User: The target is a putative quinol monooxygenase from Exiguobacterium.

Target sequence: MKMYALIGKLVTRSGNRDKLVSILSEAAKEVGGIAGCEAYRVHVSLDEPDTVFVYEVWKSEETHQASLTIPEVKAYIDQARPILENVERIATLELRS

Starting nanobody: QVKLQESGGGLVQPGESLTLSCAVSVRSLIIDIMGWYRQAPGKQREMVASIGYVGVTIYLDSVKGRFTVSRDNTKNTVKLQMNSLKPEDTAIYYCNALIDLFRLIEDYWGQGTQVTVSS

Computed backbone of the complex, before any changes:
């Protein structure tokens, strides 16, 4: 089975990084219980004061895709959108060793 | 902003075919799941077909073998080829796009397009 990983870069409006970390930490509690989730890691950048990186690992792309169809309201995105400047999927990865 | 524009609905006879198309305008974001839902009068909206970014598809059992969903990741379009249409397929069909911003999930819907299969 080929592990499916994602790396994201999320930039907040100035001074809002800790608020975004709090929002993502609440989302992480829910994702940790989803079948197929192997990791969901929130990181603050040591180089850029308003930047957060997220690393996700799933047993497969299919398990990640299935996790997105669980009924989920926009509560977290609604909290985050006013403080987000940019979101970028830096990489989509397949584990080879 | 994300905008969805559906086309291809209409009135057809049983056994005929229709192709629904939906263009999703979005800047610099990957759309993780694109799909089609339908709602008949007095019924709950139900998923008809969905397709993930790498092409994994899921179908409602009653349309399996008759309907085919596909997507073009370059144009951000999703299509539903509906063959062997039955009166039971009569409904408003809605395009759906789901964008996963690292568990900050955005869910977008089109306005719907009517498909009517005469009895």

All structures and binding changes here come from computed predictions, not measurements.

Does V54K/V56S/R103G improve the binder's affinity? Its Val54 touches target Glu61, Val56 touches Glu62 and Gln65, and Arg103 lies against Val31, Tyr40 and Trp58 while hydrogen bonding to Ser67.

Reply: No, predicted affinity drops. Lys54 and Ser56 hydrogen bond to target Glu61, but Gly103 only grazes the target. Losing the arginine's contacts is the likely cause, though this variant cannot separate the mutations.

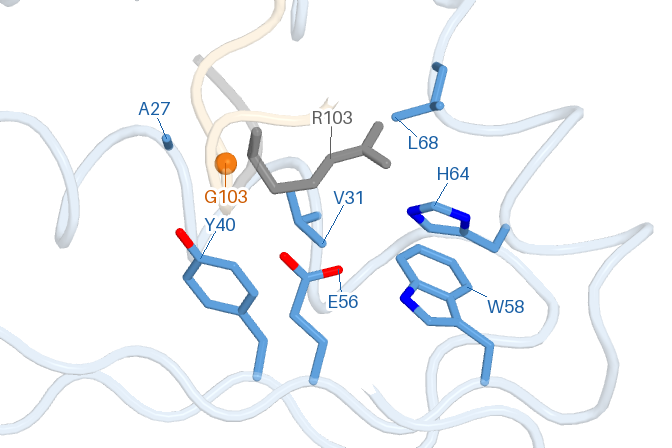
R103G near target Val31, Tyr40 and Trp58, with the old side chain gray, the new one orange and target residues blue. Dashes in these pictures mark polar contacts in a single prediction; a bond that most other predictions lack is treated as absent in the text.

User: In which direction does V54K alone push binding? It replaces the CDR2 valine resting on target Glu61.

Reply: Nowhere; predicted binding stays put. Lys54 keeps that contact and hydrogen bonds to target Thr92, apparently to little benefit. The starting design remains the parent.

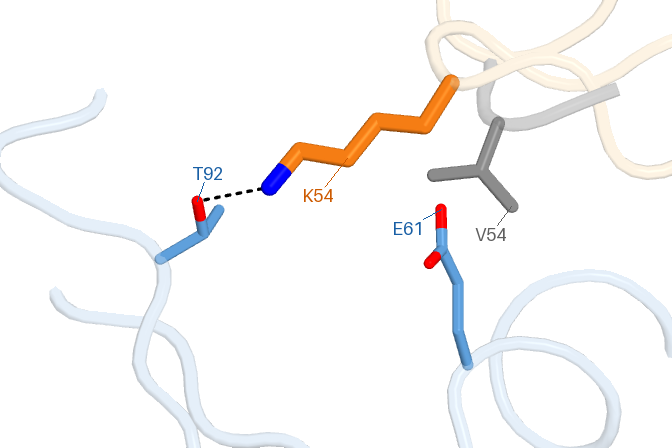
V54K beside target Glu61 and Thr92.

User: Predict the effect of L98I/F102M/I105V on complex formation. In CDR3, Leu98 and Ile105 touch target Leu68, while Phe102 sits against strand residues including Leu6, Gly8, Val87 and Arg89.

Reply: Complex formation is predicted to be favored, and this becomes the parent. Ile98 stays on target Leu68, Val105 shifts to Val73, and Met102 reaches Leu10 while leaving Val87 and Arg89. Binder Ser50 and Tyr53 gain hydrogen bonds to target Gln65 and Glu61. Flexible methionine may fit the strands better, but no single mutation can take the credit.

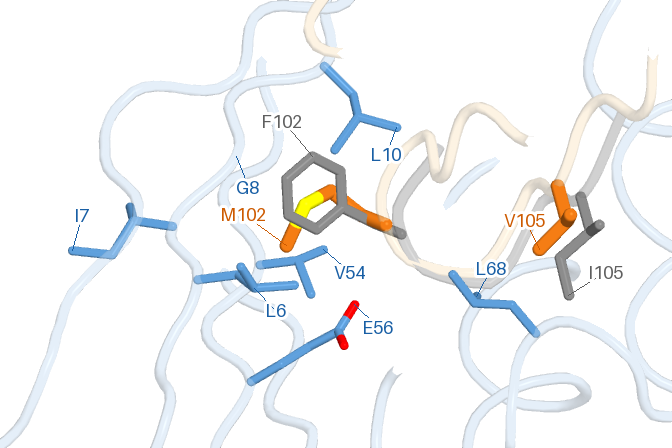
F102M/I105V with target Leu6, Gly8, Leu10 and Leu68.

User: What's the binding verdict on G52D? Gly52 only brushes target Glu61 and Gln65.

Reply: Unfavorable: much weaker predicted binding. Asp52 contacts Gln65 but brings a negative charge close to Glu61, and binder Tyr53 loses its backbone hydrogen bond there. Repulsion and crowding probably both contribute.

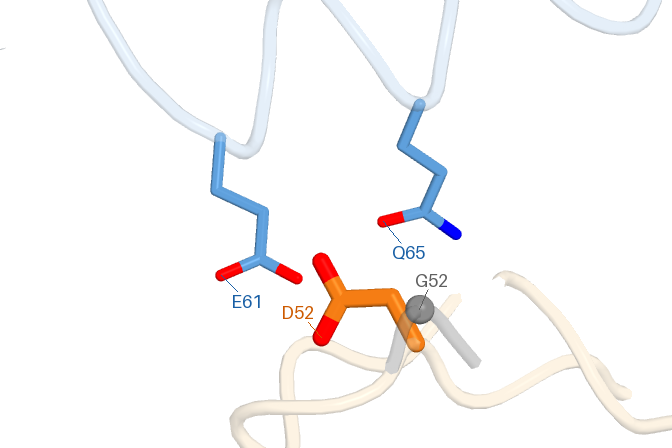
G52D beside target Glu61 and Gln65.

User: Does D100Q/L101F/M102V make the association less stable? Asp100 hydrogen bonds to target His64 and Arg89, Leu101 touches Val87, and Met102 lies against the strands.

Reply: Yes, it is predicted to be far less stable. The binder has no reliable placement, so there are no new contacts to interpret and the responsible mutation is unknown.

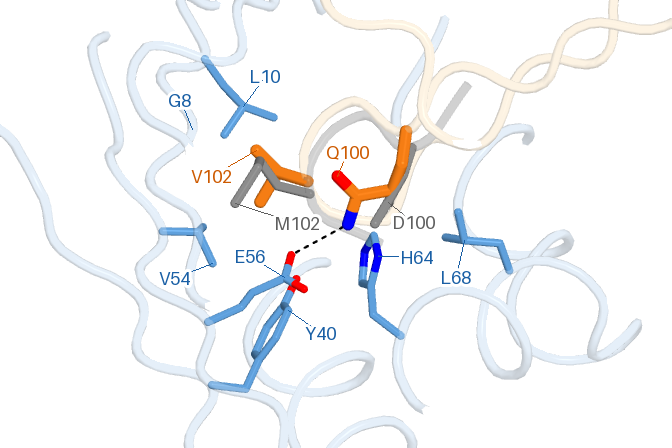
D100Q/M102V with target Leu10, Tyr40, Glu56 and His64.

User: Does S50G/G52R/L104I improve affinity? Ser50 hydrogen bonds to target Gln65, Gly52 lies near Glu61, and Leu104 nestles among Leu24, Tyr76, Ile77 and Ala80.

Reply: No, predicted affinity drops sharply. Again the modelled arrangement is too uncertain to read. A bulky arginine might not fit where glycine sits, but that is conjecture.

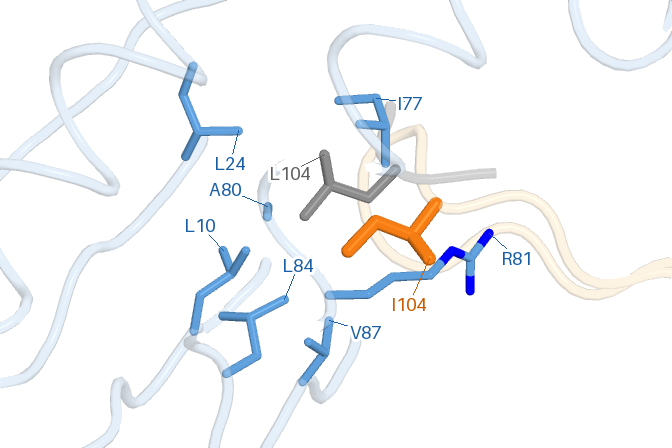
L104I among target Leu24, Ile77 and Ala80.

User: Which way does G55L push binding? Gly55 hardly reaches target Glu61.

Reply: Neither way; predicted binding holds, and the parent stays. Leu55 also just skims Glu61, so its added bulk seems to find no partner, although binder Val54 picks up target Tyr4.

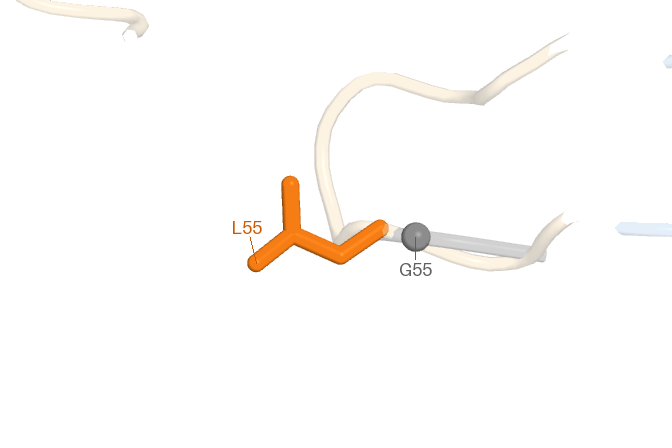
G55L, with no target residue close enough to draw.

User: Predict how V56S affects complex formation. In the parent, Val56 rests on target Glu61 and Glu62.

Reply: The prediction favors complex formation, so V56S joins the parent. Ser56 makes both side-chain and backbone hydrogen bonds with Glu61, and binder Val54 gains contact with target Tyr4. A small hydroxyl group probably suits this acidic patch better than a hydrophobic branch.

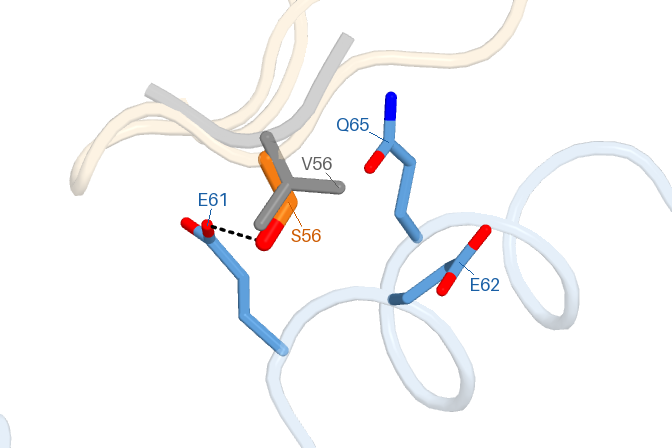
V56S beside target Glu61, Glu62 and Gln65.

User: What's the verdict on R103V/V105I/E106W? Arg103 contacts target Val31, Tyr40, Glu56, Trp58 and Ser67. Val105 touches Val73 and Lys74, and Glu106 touches Ile77 and forms a salt bridge with Arg81.

Reply: Unfavorable: binding is expected to be much weaker. Val103 reaches only target Ala27 and Tyr40, Ile105 adds Leu68, and Trp106 lies against Ile77 and Arg81 without pairing charges. Losing both the arginine's reach and the salt bridge plausibly explains the drop.

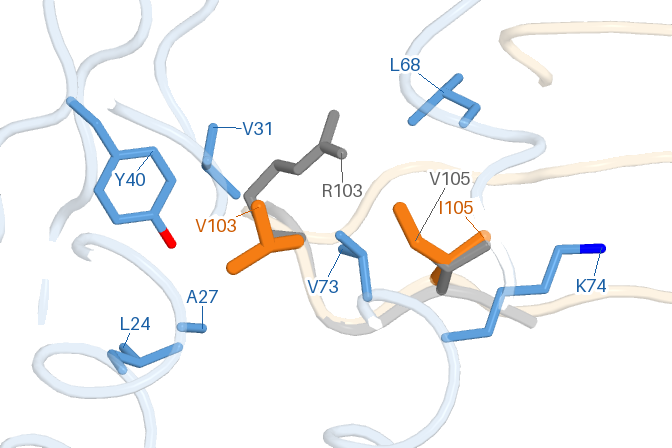
R103V/V105I with target Ala27, Tyr40, Leu68 and Val73.

User: Does V54L/S56A/M102F destabilize the association? Binder Val54 touches target Tyr4 and Glu61, Ser56 hydrogen bonds to Glu61, and Met102 reaches Leu10.

Reply: Yes, predicted stability falls steeply. Leu54 keeps the same partners, Ala56 loses the side-chain hydrogen bond, and Phe102 trades target Leu10 for Arg89. The latter two changes look the likelier causes, though neither is isolated.

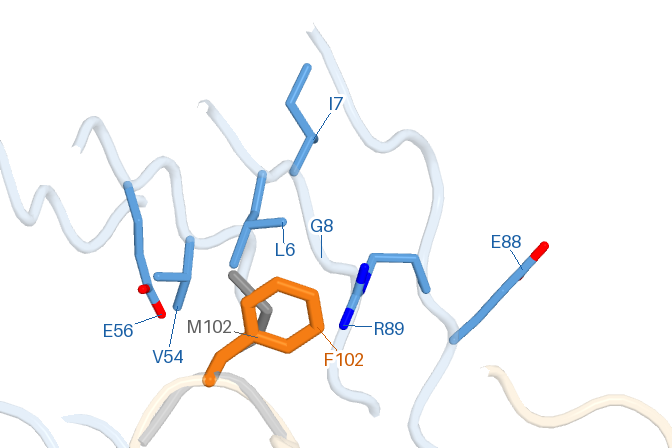
M102F against target Leu6, Gly8, Val54 and Arg89.

User: Can you tell me whether I58K improves affinity? Ile58 leans on target Gln65.

Reply: No, predicted affinity is steady, and the parent stays. Lys58 has no lasting target contact, and binder Ser50 loses its hydrogen bond to Gln65, suggesting that these interactions are dispensable.

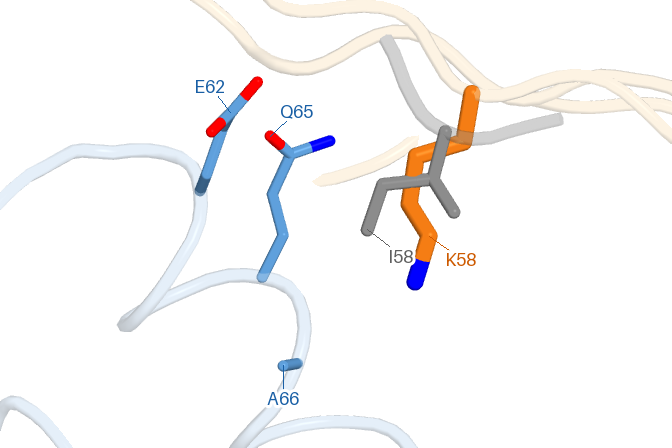
I58K near target Glu62, Gln65 and Ala66.

User: In which direction does V54K push binding in this parent, where the valine touches target Tyr4 as well as Glu61?

Reply: Downward, in the prediction. Lys54 keeps Glu61 but loses Tyr4, and binder Asp100 packs less closely against target His64. The same mutation is neutral in the starting design, perhaps because there it has no Tyr4 contact to lose.

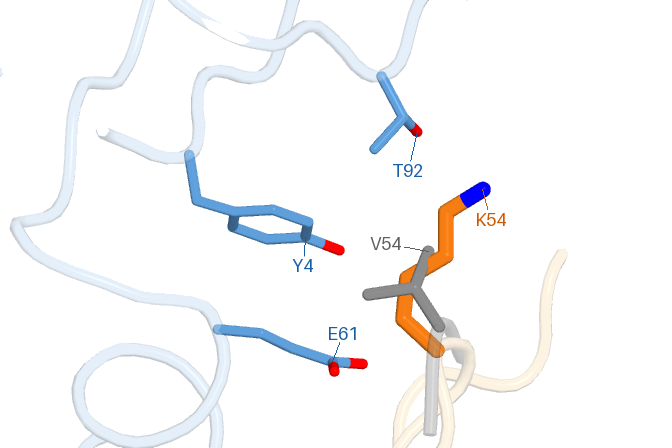
V54K with target Tyr4, Glu61 and Thr92.

User: Predict the outcome of L29K/I30V/I98H for complex formation. In CDR1, Leu29 grazes target Val87 and Ile30 touches Arg89, while Ile98 of CDR3 rests on Leu68.

Reply: Complex formation is predicted to be strongly disfavored. Val30 keeps target Arg89, but Lys29 finds no stable partner and His98 only skims Leu68 and Thr69. Lost hydrophobic packing at Leu68 may be part of the cause.

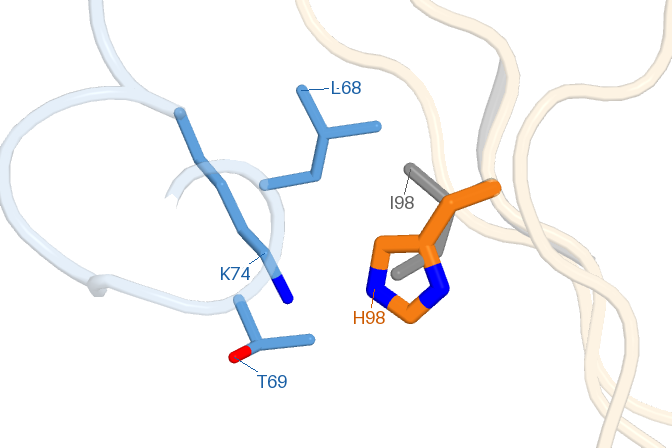
I98H near target Leu68, Thr69 and Lys74.

User: What's the binding verdict on L101D? Leu101 sits against target Val87.

Reply: Unfavorable: far weaker computed binding. Asp101 still touches Val87, and placing a charge against that nonpolar side chain is probably costly. CDR2 also loses contacts with target Tyr4, Glu61 and Gln65.

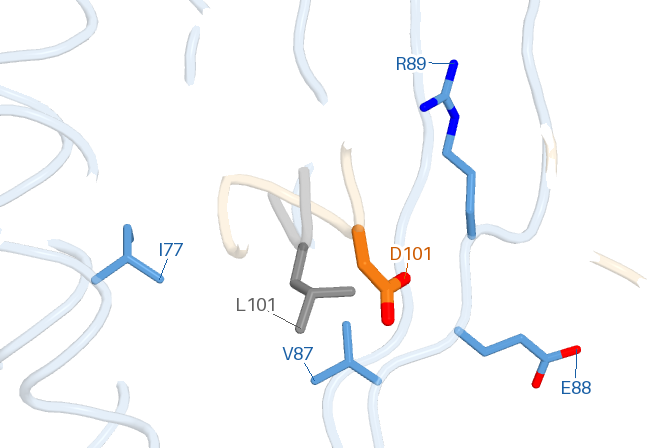
L101D near target Val87, Glu88 and Arg89.

User: Does S56N/E106Q/D107G make the association less stable? Ser56 hydrogen bonds to target Glu61, while Glu106 and Asp107 form salt bridges with target Arg81 and Lys74.

Reply: Yes, the modelled association is less stable. Asn56 keeps a backbone hydrogen bond with Glu61 but turns toward target Glu62 and Gln65. Gln106 and Gly107 make little or no contact, and losing both salt bridges likely contributes.

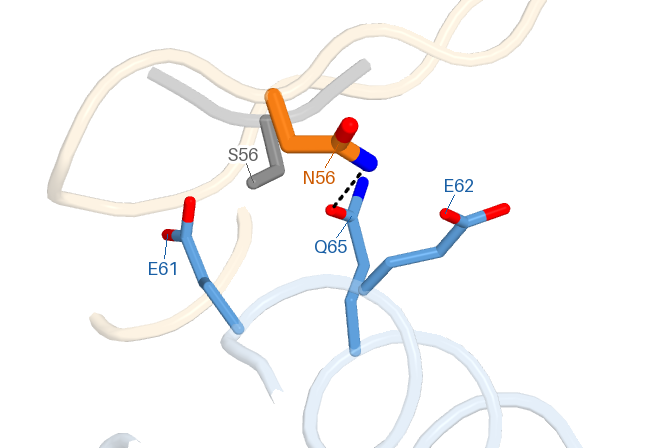
S56N beside target Glu61, Glu62 and Gln65.

User: Does L104E improve affinity? Leu104 contacts target Leu24, Tyr76, Ile77 and Ala80.

Reply: No, predicted affinity drops. Glu104 gains a salt bridge with target Arg81 but keeps only Ile77 among its old partners, and neighboring CDR3 residues lose packing too. The charge pair apparently cannot repay the lost hydrophobic contact.

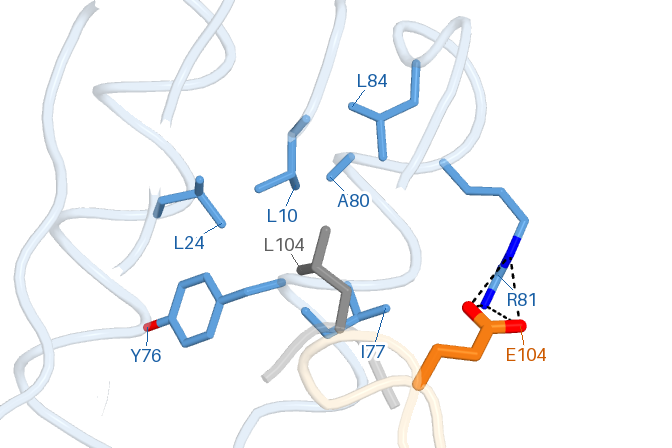
L104E among target Leu24, Tyr76, Ile77 and Arg81.

User: Which way does M102F/R103G/V105I push binding? Met102 lies on the target strands, Arg103 reaches Trp58 and Ser67, and Val105 touches Val73 and Lys74.

Reply: Downward, as modelled. Phe102 spreads onto target Val87, Glu88 and Arg89, and Ile105 adds Leu68, but Gly103 makes almost no contact. The missing arginine is a plausible cause: every variant replacing it fares worse, though always alongside other mutations.

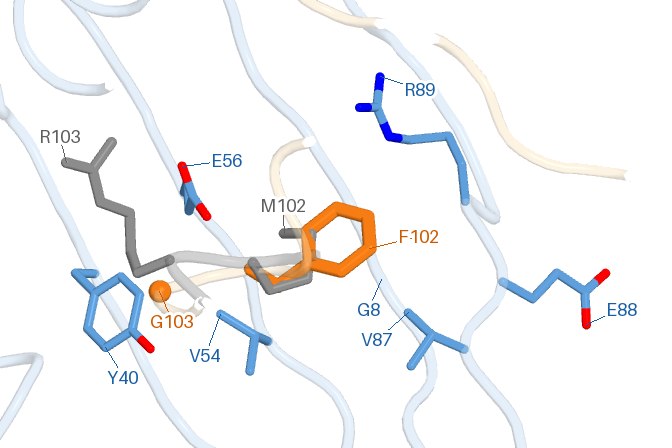
M102F/R103G with target Tyr40, Glu56, Val87 and Arg89.

User: Which design is best overall, and what does this target want from a binder?

Reply: The best carries V56S/L98I/F102M/I105V. It has a confidently modelled interface and is predicted to bind far better than the starting nanobody.

Final sequence: QVKLQESGGGLVQPGESLTLSCAVSVRSLIIDIMGWYRQAPGKQREMVASIGYVGSTIYLDSVKGRFTVSRDNTKNTVKLQMNSLKPEDTAIYYCNAIIDLMRLVEDYWGQGTQVTVSS

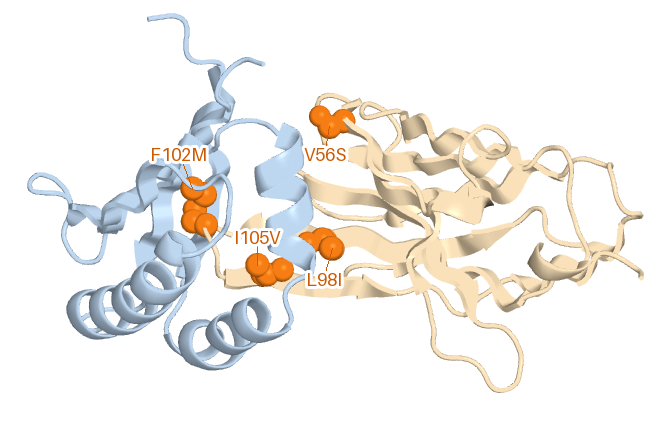
The final complex, with the target pale blue, the binder pale orange and side chains that differ from the start as orange spheres.

The predictions favor an interface carried mainly by CDR3, with hydrophobic side chains on nonpolar target patches: Ile98 on Leu68, Leu101 on Val87, Met102 on the strands around Leu10, Leu104 between Leu24 and Tyr76, and Val105 on Val73. They also favor keeping the loop's polar contacts, with Asp100 bonded to target His64, the long Arg103 reaching Trp58 and Ser67, and acidic Glu106 and Asp107 facing Arg81 and Lys74. Apart from positions 101 and 104, these preferences are inferred from combined mutations.

In CDR2, around target Glu61, they favor glycine at 52, valine at 54 and a small hydrogen bond donor, serine, at 56. Binder positions 55 and 58 tolerate the mutations tried. The predictions argue against acidic residues at 52, 101 or 104, lysine at 54 once the valine meets target Tyr4, and combinations that shorten Arg103 or remove the CDR3 salt bridges.